# Mutating a minibinder against a Frankiaceae DUF5130 protein

The target was a DUF5130 domain-containing protein from Frankiaceae, or possibly one domain of it.

Target sequence: MATGEAFSAEQLERLNRALDQAQKHSGIPFTVRVGALRGDVRLAAERILSTLVDNPDRDPAVLIVVSPGQCFVHVATTPAARKRVSNPAAGLAALTMTSSFSLGDLVGGLLTGLRQLGEAAGPAAAAVGTRSSTTDSHATHH

Starting binder sequence: MSKLEKIADEVLEILDEEEDSEEIEEWKEWFRAMKRELKKNGTIKKNFLKITMQELGESIEENGFSEKSAKKYKKIYKKFEKVIKEL

Structure prediction before any mutation:
Amino acid sequence: MATGEAFSAEQLERLNRALDQAQKHSGIPFTVRVGALRGDVRLAAERILSTLVDNPDRDPAVLIVVSPGQCFVHVATTPAARKRVSNPAAGLAALTMTSSFSLGDLVGGLLTGLRQLGEAAGPAAAAVGTRSSTTDSHATHH
Amino acid sequence: MSKLEKIADEVLEILDEEEDSEEIEEWKEWFRAMKRELKKNGTIKKNFLKITMQELGESIEENGFSEKSAKKYKKIYKKFEKVIKEL
């Protein structure tokens, strides 16, 4: 679910469709928030994630925080999500999104990064090996 | 070569010494991407560096990196802390 005043209605529609597709593919909820991440970015993002799930150790979730004033995008995961979206995979997506934001295309960056994160997570049945290409896509970061 | 680029190279050397895995390759890709950003823009957001260096440090302690790599990383992390304060 994407929220915030940084996006036009059309951009929110595109983002919500992309978020829904990532969740449908992976079984993991993806959320976009707009807001400053001051101080300890990791701690701030973990606090937001704690409001999105009952138990972060059991409940997978991915949070994307867009900080427009800092021209920065951070990707945070619950511990449960890290078995499917590793910390370096989340970091690569964040770098992609931030690079696109710096070039003036935040929405395009978010769409690309969501595809990367969905591929990293793999299909909801990834634990039974239904789609190995998601794992391979982590290794081909451009 | 910038001090941050040297930090990235030192981390990549540690990662090259570890047994190949998907997560190791992803860490390598991140630091390679960091170097590309530095070459293109001359800089990279401090929060990316802080987050990534903290997360890699935790992975090194938790996920079975060699003791040699852990020792090398502690030295690199101290260098990183000095470099980031200068920025």

Every structure and binding effect described here was predicted by computation rather than measured.

## 1. Met34Ile

With Met34Ile engineered into the binder, the target was predicted to find it a far looser partner than the starting design, which remained the current lead. In the binder's second helix, methionine and isoleucine alike only grazed target Leu95, so the contacts did not explain the loss.

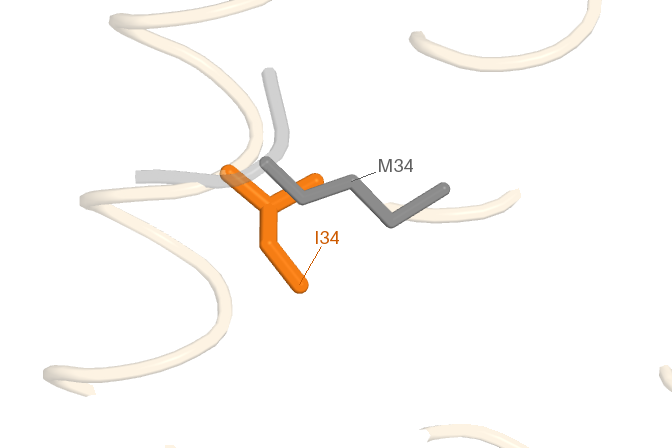
Met34Ile, with the old side chain in gray and the new one in orange; target residues, blue in the close-ups, were too distant to be drawn here. Only one of the repeated predictions is pictured each time, with dashes for its possible hydrogen bonds; the description keeps to bonds found in a majority of the models.

## 2. Glu29Lys

The predicted outcome of Glu29Lys for engagement of the target was a loss. The glutamate, also in the second helix, had rested against target Leu92, which lysine hardly reached. Binder Glu23 lost its contact with target Pro88 too, suggesting that the helix sat less snugly.

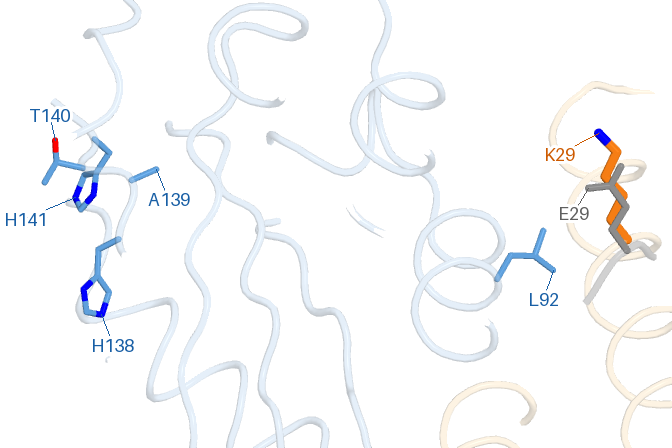
Glu29Lys with target Leu92 and His138 through His141.

## 3. Ile51Asp

Ile51Asp was expected to lower affinity sharply. From the binder's third helix, isoleucine had nestled against target Val41, Arg42 and His74, whereas the variant could not be placed reliably on the target. Aspartate can pair with arginine, but that apparently could not replace a nonpolar fit.

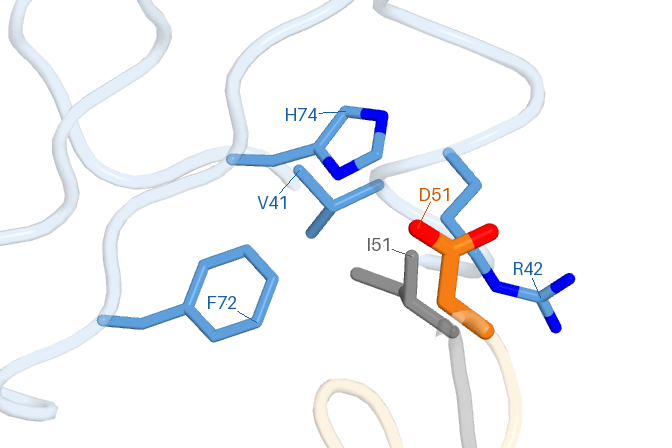
Ile51Asp with target Val41, Arg42, Phe72 and His74.

## 4. Ile51Asn

Given Ile51Asn, the binder was modelled as a much looser partner. Isoleucine's contacts with target Val41, Arg42 and His74 gave way to an uncertain binding arrangement. Since asparagine is polar but neutral, charge alone was unlikely to be the problem at this position.

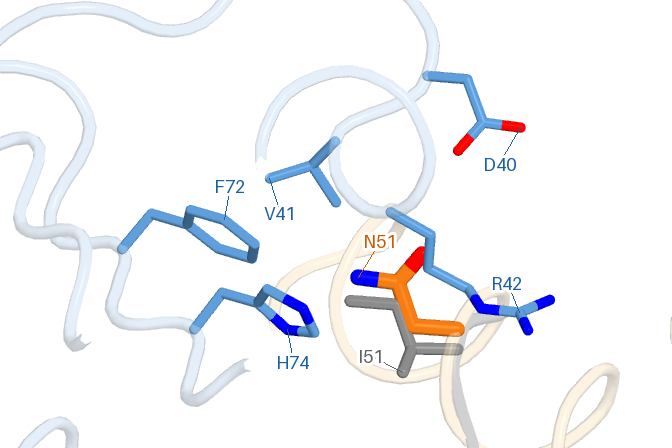
Ile51Asn with target Asp40, Val41, Arg42, Phe72 and His74.

## 5. Ile51Tyr

The computed outcome of Ile51Tyr was a large loss of engagement. Again, no dependable placement emerged. Tyrosine offers plenty of nonpolar surface, but its broad ring and hydroxyl may have been a poor match for the space isoleucine filled beside target Val41, Arg42 and His74.

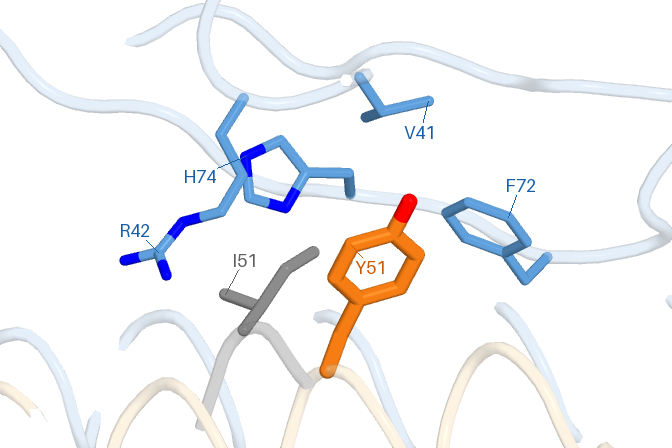
Ile51Tyr with target Val41, Arg42, Phe72 and His74.

## 6. Glu22Ser

Glu22Ser was expected to leave affinity about intact. At this position in the binder's second helix, neither residue kept a steady contact with the target, which probably explained why removing the charge mattered so little. The mutation was not carried forward.

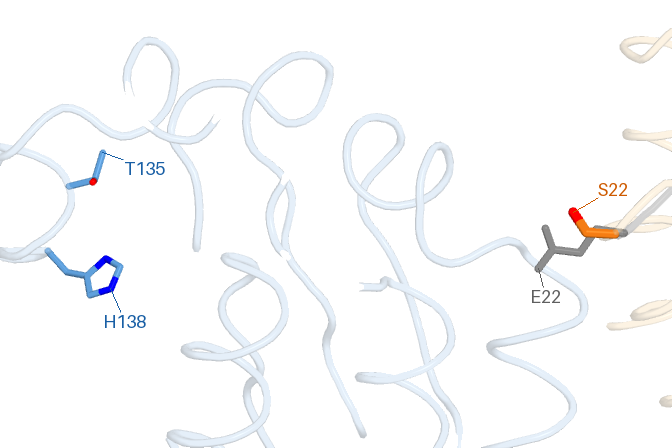
Glu22Ser with target Thr135 and His138.

## 7. Glu22Asp

With Glu22Asp in place, the target was predicted to find the binder an essentially unchanged partner. Aspartate kept the negative charge on a shorter side chain and, like glutamate, made no lasting target contact. The starting design remained the current lead.

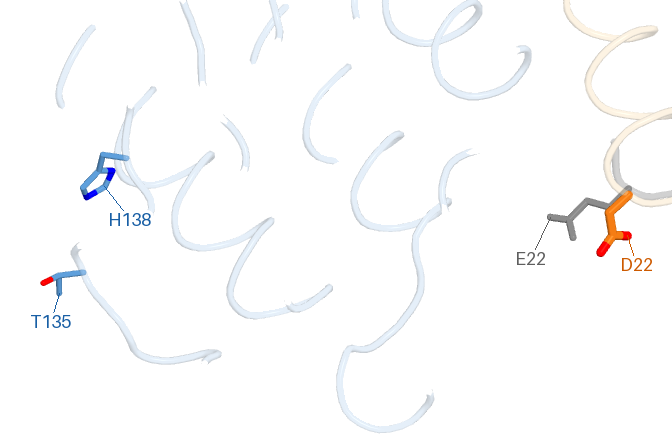
Glu22Asp with target Thr135 and His138.

## 8. Glu55Asp

For predicted engagement, Glu55Asp was a loss. From the binder's third helix, both residues formed a salt bridge with target Arg42 and leaned against target Asn87, so the contacts offered no explanation. Aspartate is one carbon shorter and may have reached those partners with poorer geometry.

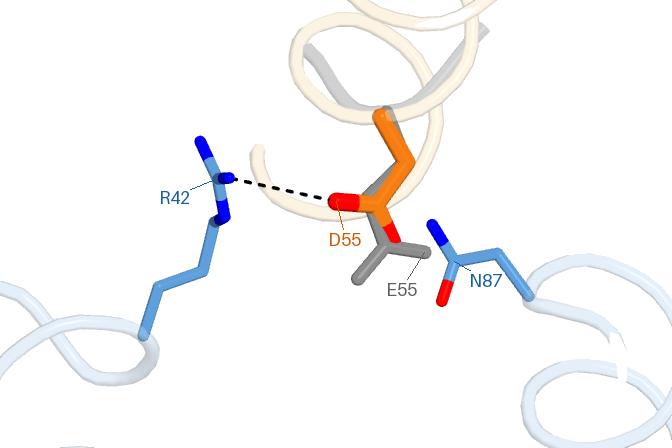
Glu55Asp with target Arg42 and Asn87.

## 9. Glu55His

Glu55His was expected to reduce affinity greatly. The variant had no trustworthy position on the target, leaving its contacts unknown. Histidine lacks the negative charge that glutamate had paired with target Arg42, a plausible reason why it cost more than aspartate.

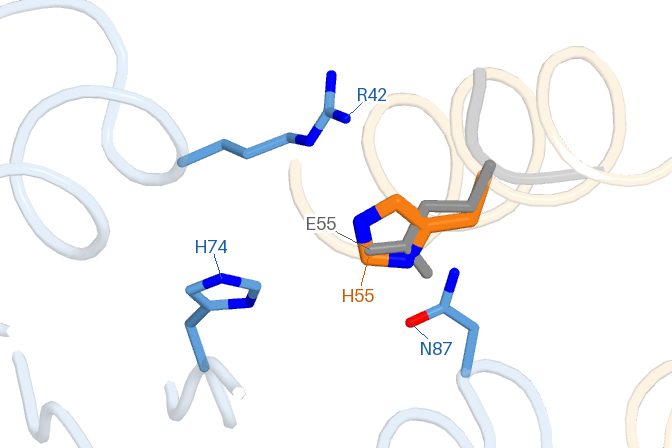
Glu55His with target Arg42, His74 and Asn87.

## 10. Glu29Phe

Engineering in Glu29Phe made the binder a far looser partner in the prediction. Glutamate had lain against target Leu92, a seemingly good neighbor for a nonpolar ring, yet the variant could not be positioned with confidence. Together with Glu29Lys, this suggested that glutamate's charge or shape mattered.

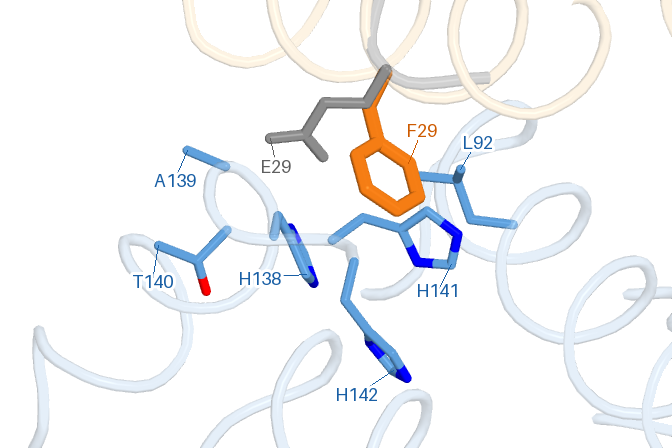
Glu29Phe, laid onto the earlier design's pose, with target Leu92 and His138 through His142.

## 11. Phe48Val

The predicted outcome of Phe48Val was an improvement in engagement, and this variant became the current lead. In the binder's third helix, phenylalanine had contacted target Phe72, Ala94, Leu95 and Thr98. Valine kept all but Ala94, while binder Trp30 gained a contact with target Leu95. The smaller nonpolar side chain may have let the surrounding surfaces settle together.

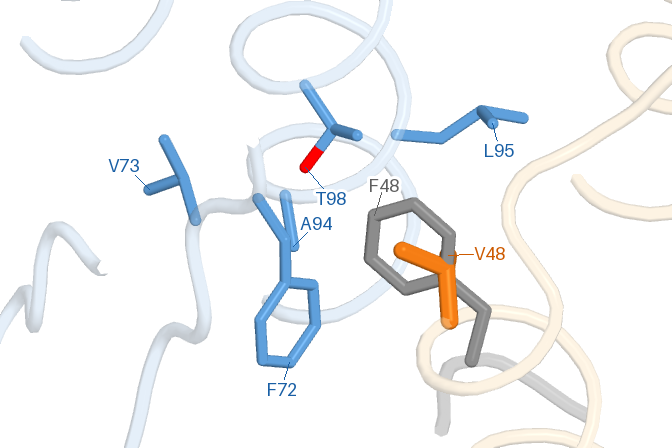
Phe48Val with target Phe72, Val73, Ala94, Leu95 and Thr98.

## 12. Met34Ile alongside Val48

Met34Ile, now added to the Val48 design, was expected to lower affinity steeply and was not kept. Both residues again only brushed target Leu95, and binder Trp30 even gained a contact with target Pro88. The cause may have lain within the binder, since isoleucine branches close to the backbone and generally suits helices less well than methionine.

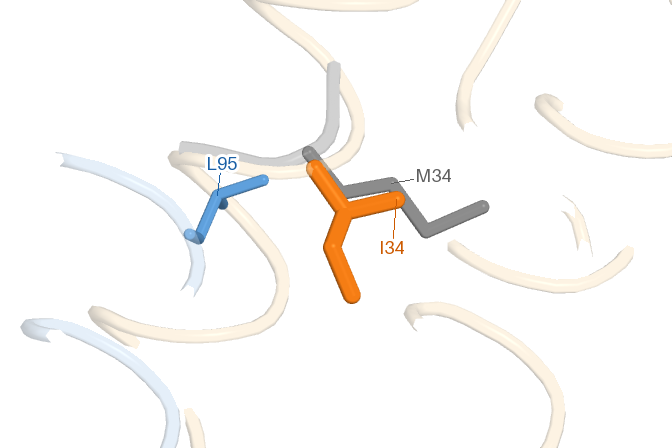
Met34Ile with target Leu95.

## 13. Trp30Leu

With Trp30Leu built in, the target was predicted to find the binder a tighter partner. The variant, which retained Val48, became the current lead.

From the binder's second helix, tryptophan had hydrogen-bonded to the backbone of target Gly91 and pressed against target Gly91, Leu92 and Leu95. Leucine gave up that bond and sat against target Pro88, Gly91 and Leu92. Glycine leaves a shallow hollow on a helix, and leucine may have fitted there well enough to outweigh the lost bond.

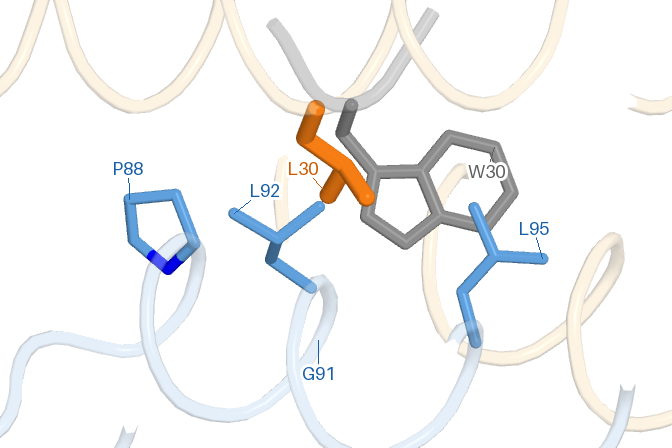
Trp30Leu with target Pro88, Gly91, Leu92 and Leu95.

## 14. Glu26Tyr

The modelled result of Glu26Tyr was a large loss of engagement. This second-helix glutamate had hydrogen-bonded to target Ser86 and touched target Pro88. Tyrosine met target Pro88 and Ala89 but dropped the bond.

Elsewhere, binder Leu30 traded target Pro88 for Leu95, while binder Ile44 and Lys45 lost touch with target Leu95 and Thr98, respectively. New hydrogen bonds, from binder Asn47 to target Gln70 and binder Glu55 to target Asn87, apparently did not compensate.

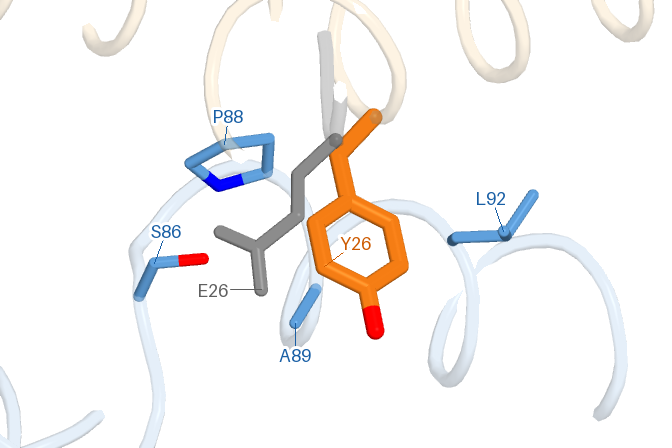
Glu26Tyr with target Ser86, Pro88, Ala89 and Leu92.

## 15. Val48Trp

Val48Trp was expected to leave affinity roughly unchanged, so the current lead kept valine. Where valine had touched target Phe72 and Thr98, tryptophan lay against target Gly91, Ala94 and Leu95 and hydrogen-bonded to the Gly91 backbone.

Binder Glu37 and Lys45 gained contacts with target Leu95 and Phe72, respectively, while binder Glu23 lost target Pro88. These exchanges seemed to cancel, suggesting that small size was not essential here.

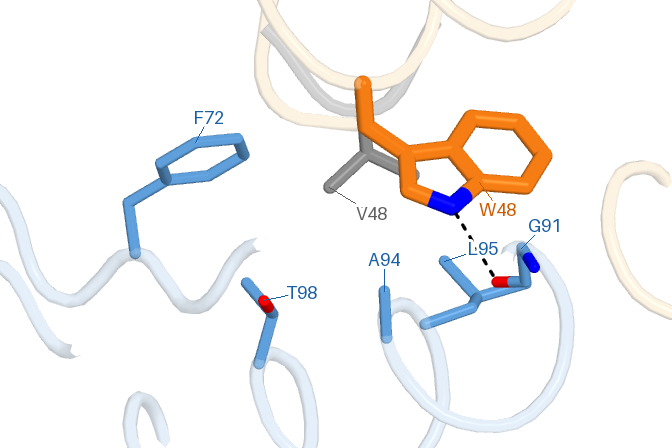
Val48Trp with target Phe72, Gly91, Ala94, Leu95 and Thr98.

## 16. Glu26Met

Carrying Glu26Met, the binder was predicted to be a looser partner, and the mutation was set aside. Like tyrosine, methionine kept target Pro88 and added Ala89 but lost the hydrogen bond to target Ser86. A new contact between binder Ile51 and target Phe72 did not appear to make up for it. Both replacements pointed to the value of that bond, with tyrosine's bulk perhaps adding to the cost.

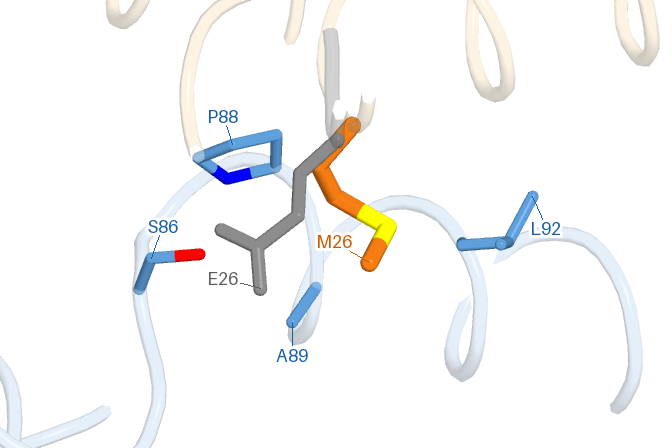
Glu26Met with target Ser86, Pro88, Ala89 and Leu92.

## The resulting design

The best design combined Phe48Val and Trp30Leu. It was predicted to engage the target far better than the starting binder, and its interface was modelled with confidence.

Final binder sequence: MSKLEKIADEVLEILDEEEDSEEIEEWKELFRAMKRELKKNGTIKKNVLKITMQELGESIEENGFSEKSAKKYKKIYKKFEKVIKEL

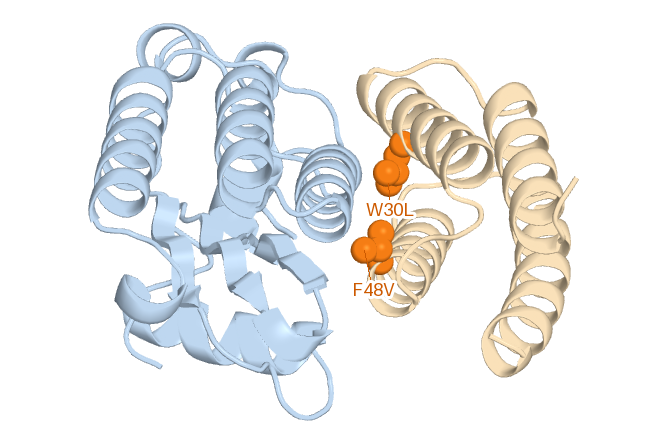
The final complex, with the target in pale blue, the binder in pale orange and the side chains from Trp30Leu and Phe48Val as orange spheres.

## What this target wants from a binder

The predictions favored nonpolar side chains of suitable shape at the center of the interface: binder Leu30 against target Pro88, Gly91 and Leu92, binder Val48 against target Phe72 and Thr98, and binder Ile51 against target Val41, Arg42 and His74. Tryptophan served about as well as valine at position 48, through different contacts.

Around that center, they favored glutamates, with binder Glu26 hydrogen-bonding to target Ser86 and binder Glu55 forming a salt bridge with target Arg42. Other contacts were modelled but never tested by mutation. Binder Glu58 also paired with Arg42, binder Glu37 hydrogen-bonded to target Ser99, and binder Glu23 and Trp27 lay against target Pro88. Binder Ile44, Lys45 and Asn47 together covered target Cys71, Phe72, Leu95 and Thr98.

On the binder, the predictions argued against aspartate, asparagine or tyrosine at 51, aspartate or histidine at 55, and trading the hydrogen bond at 26 for more nonpolar contact. They also favored keeping Glu29 and Met34 despite their modest contacts, while position 22 tolerated both serine and aspartate.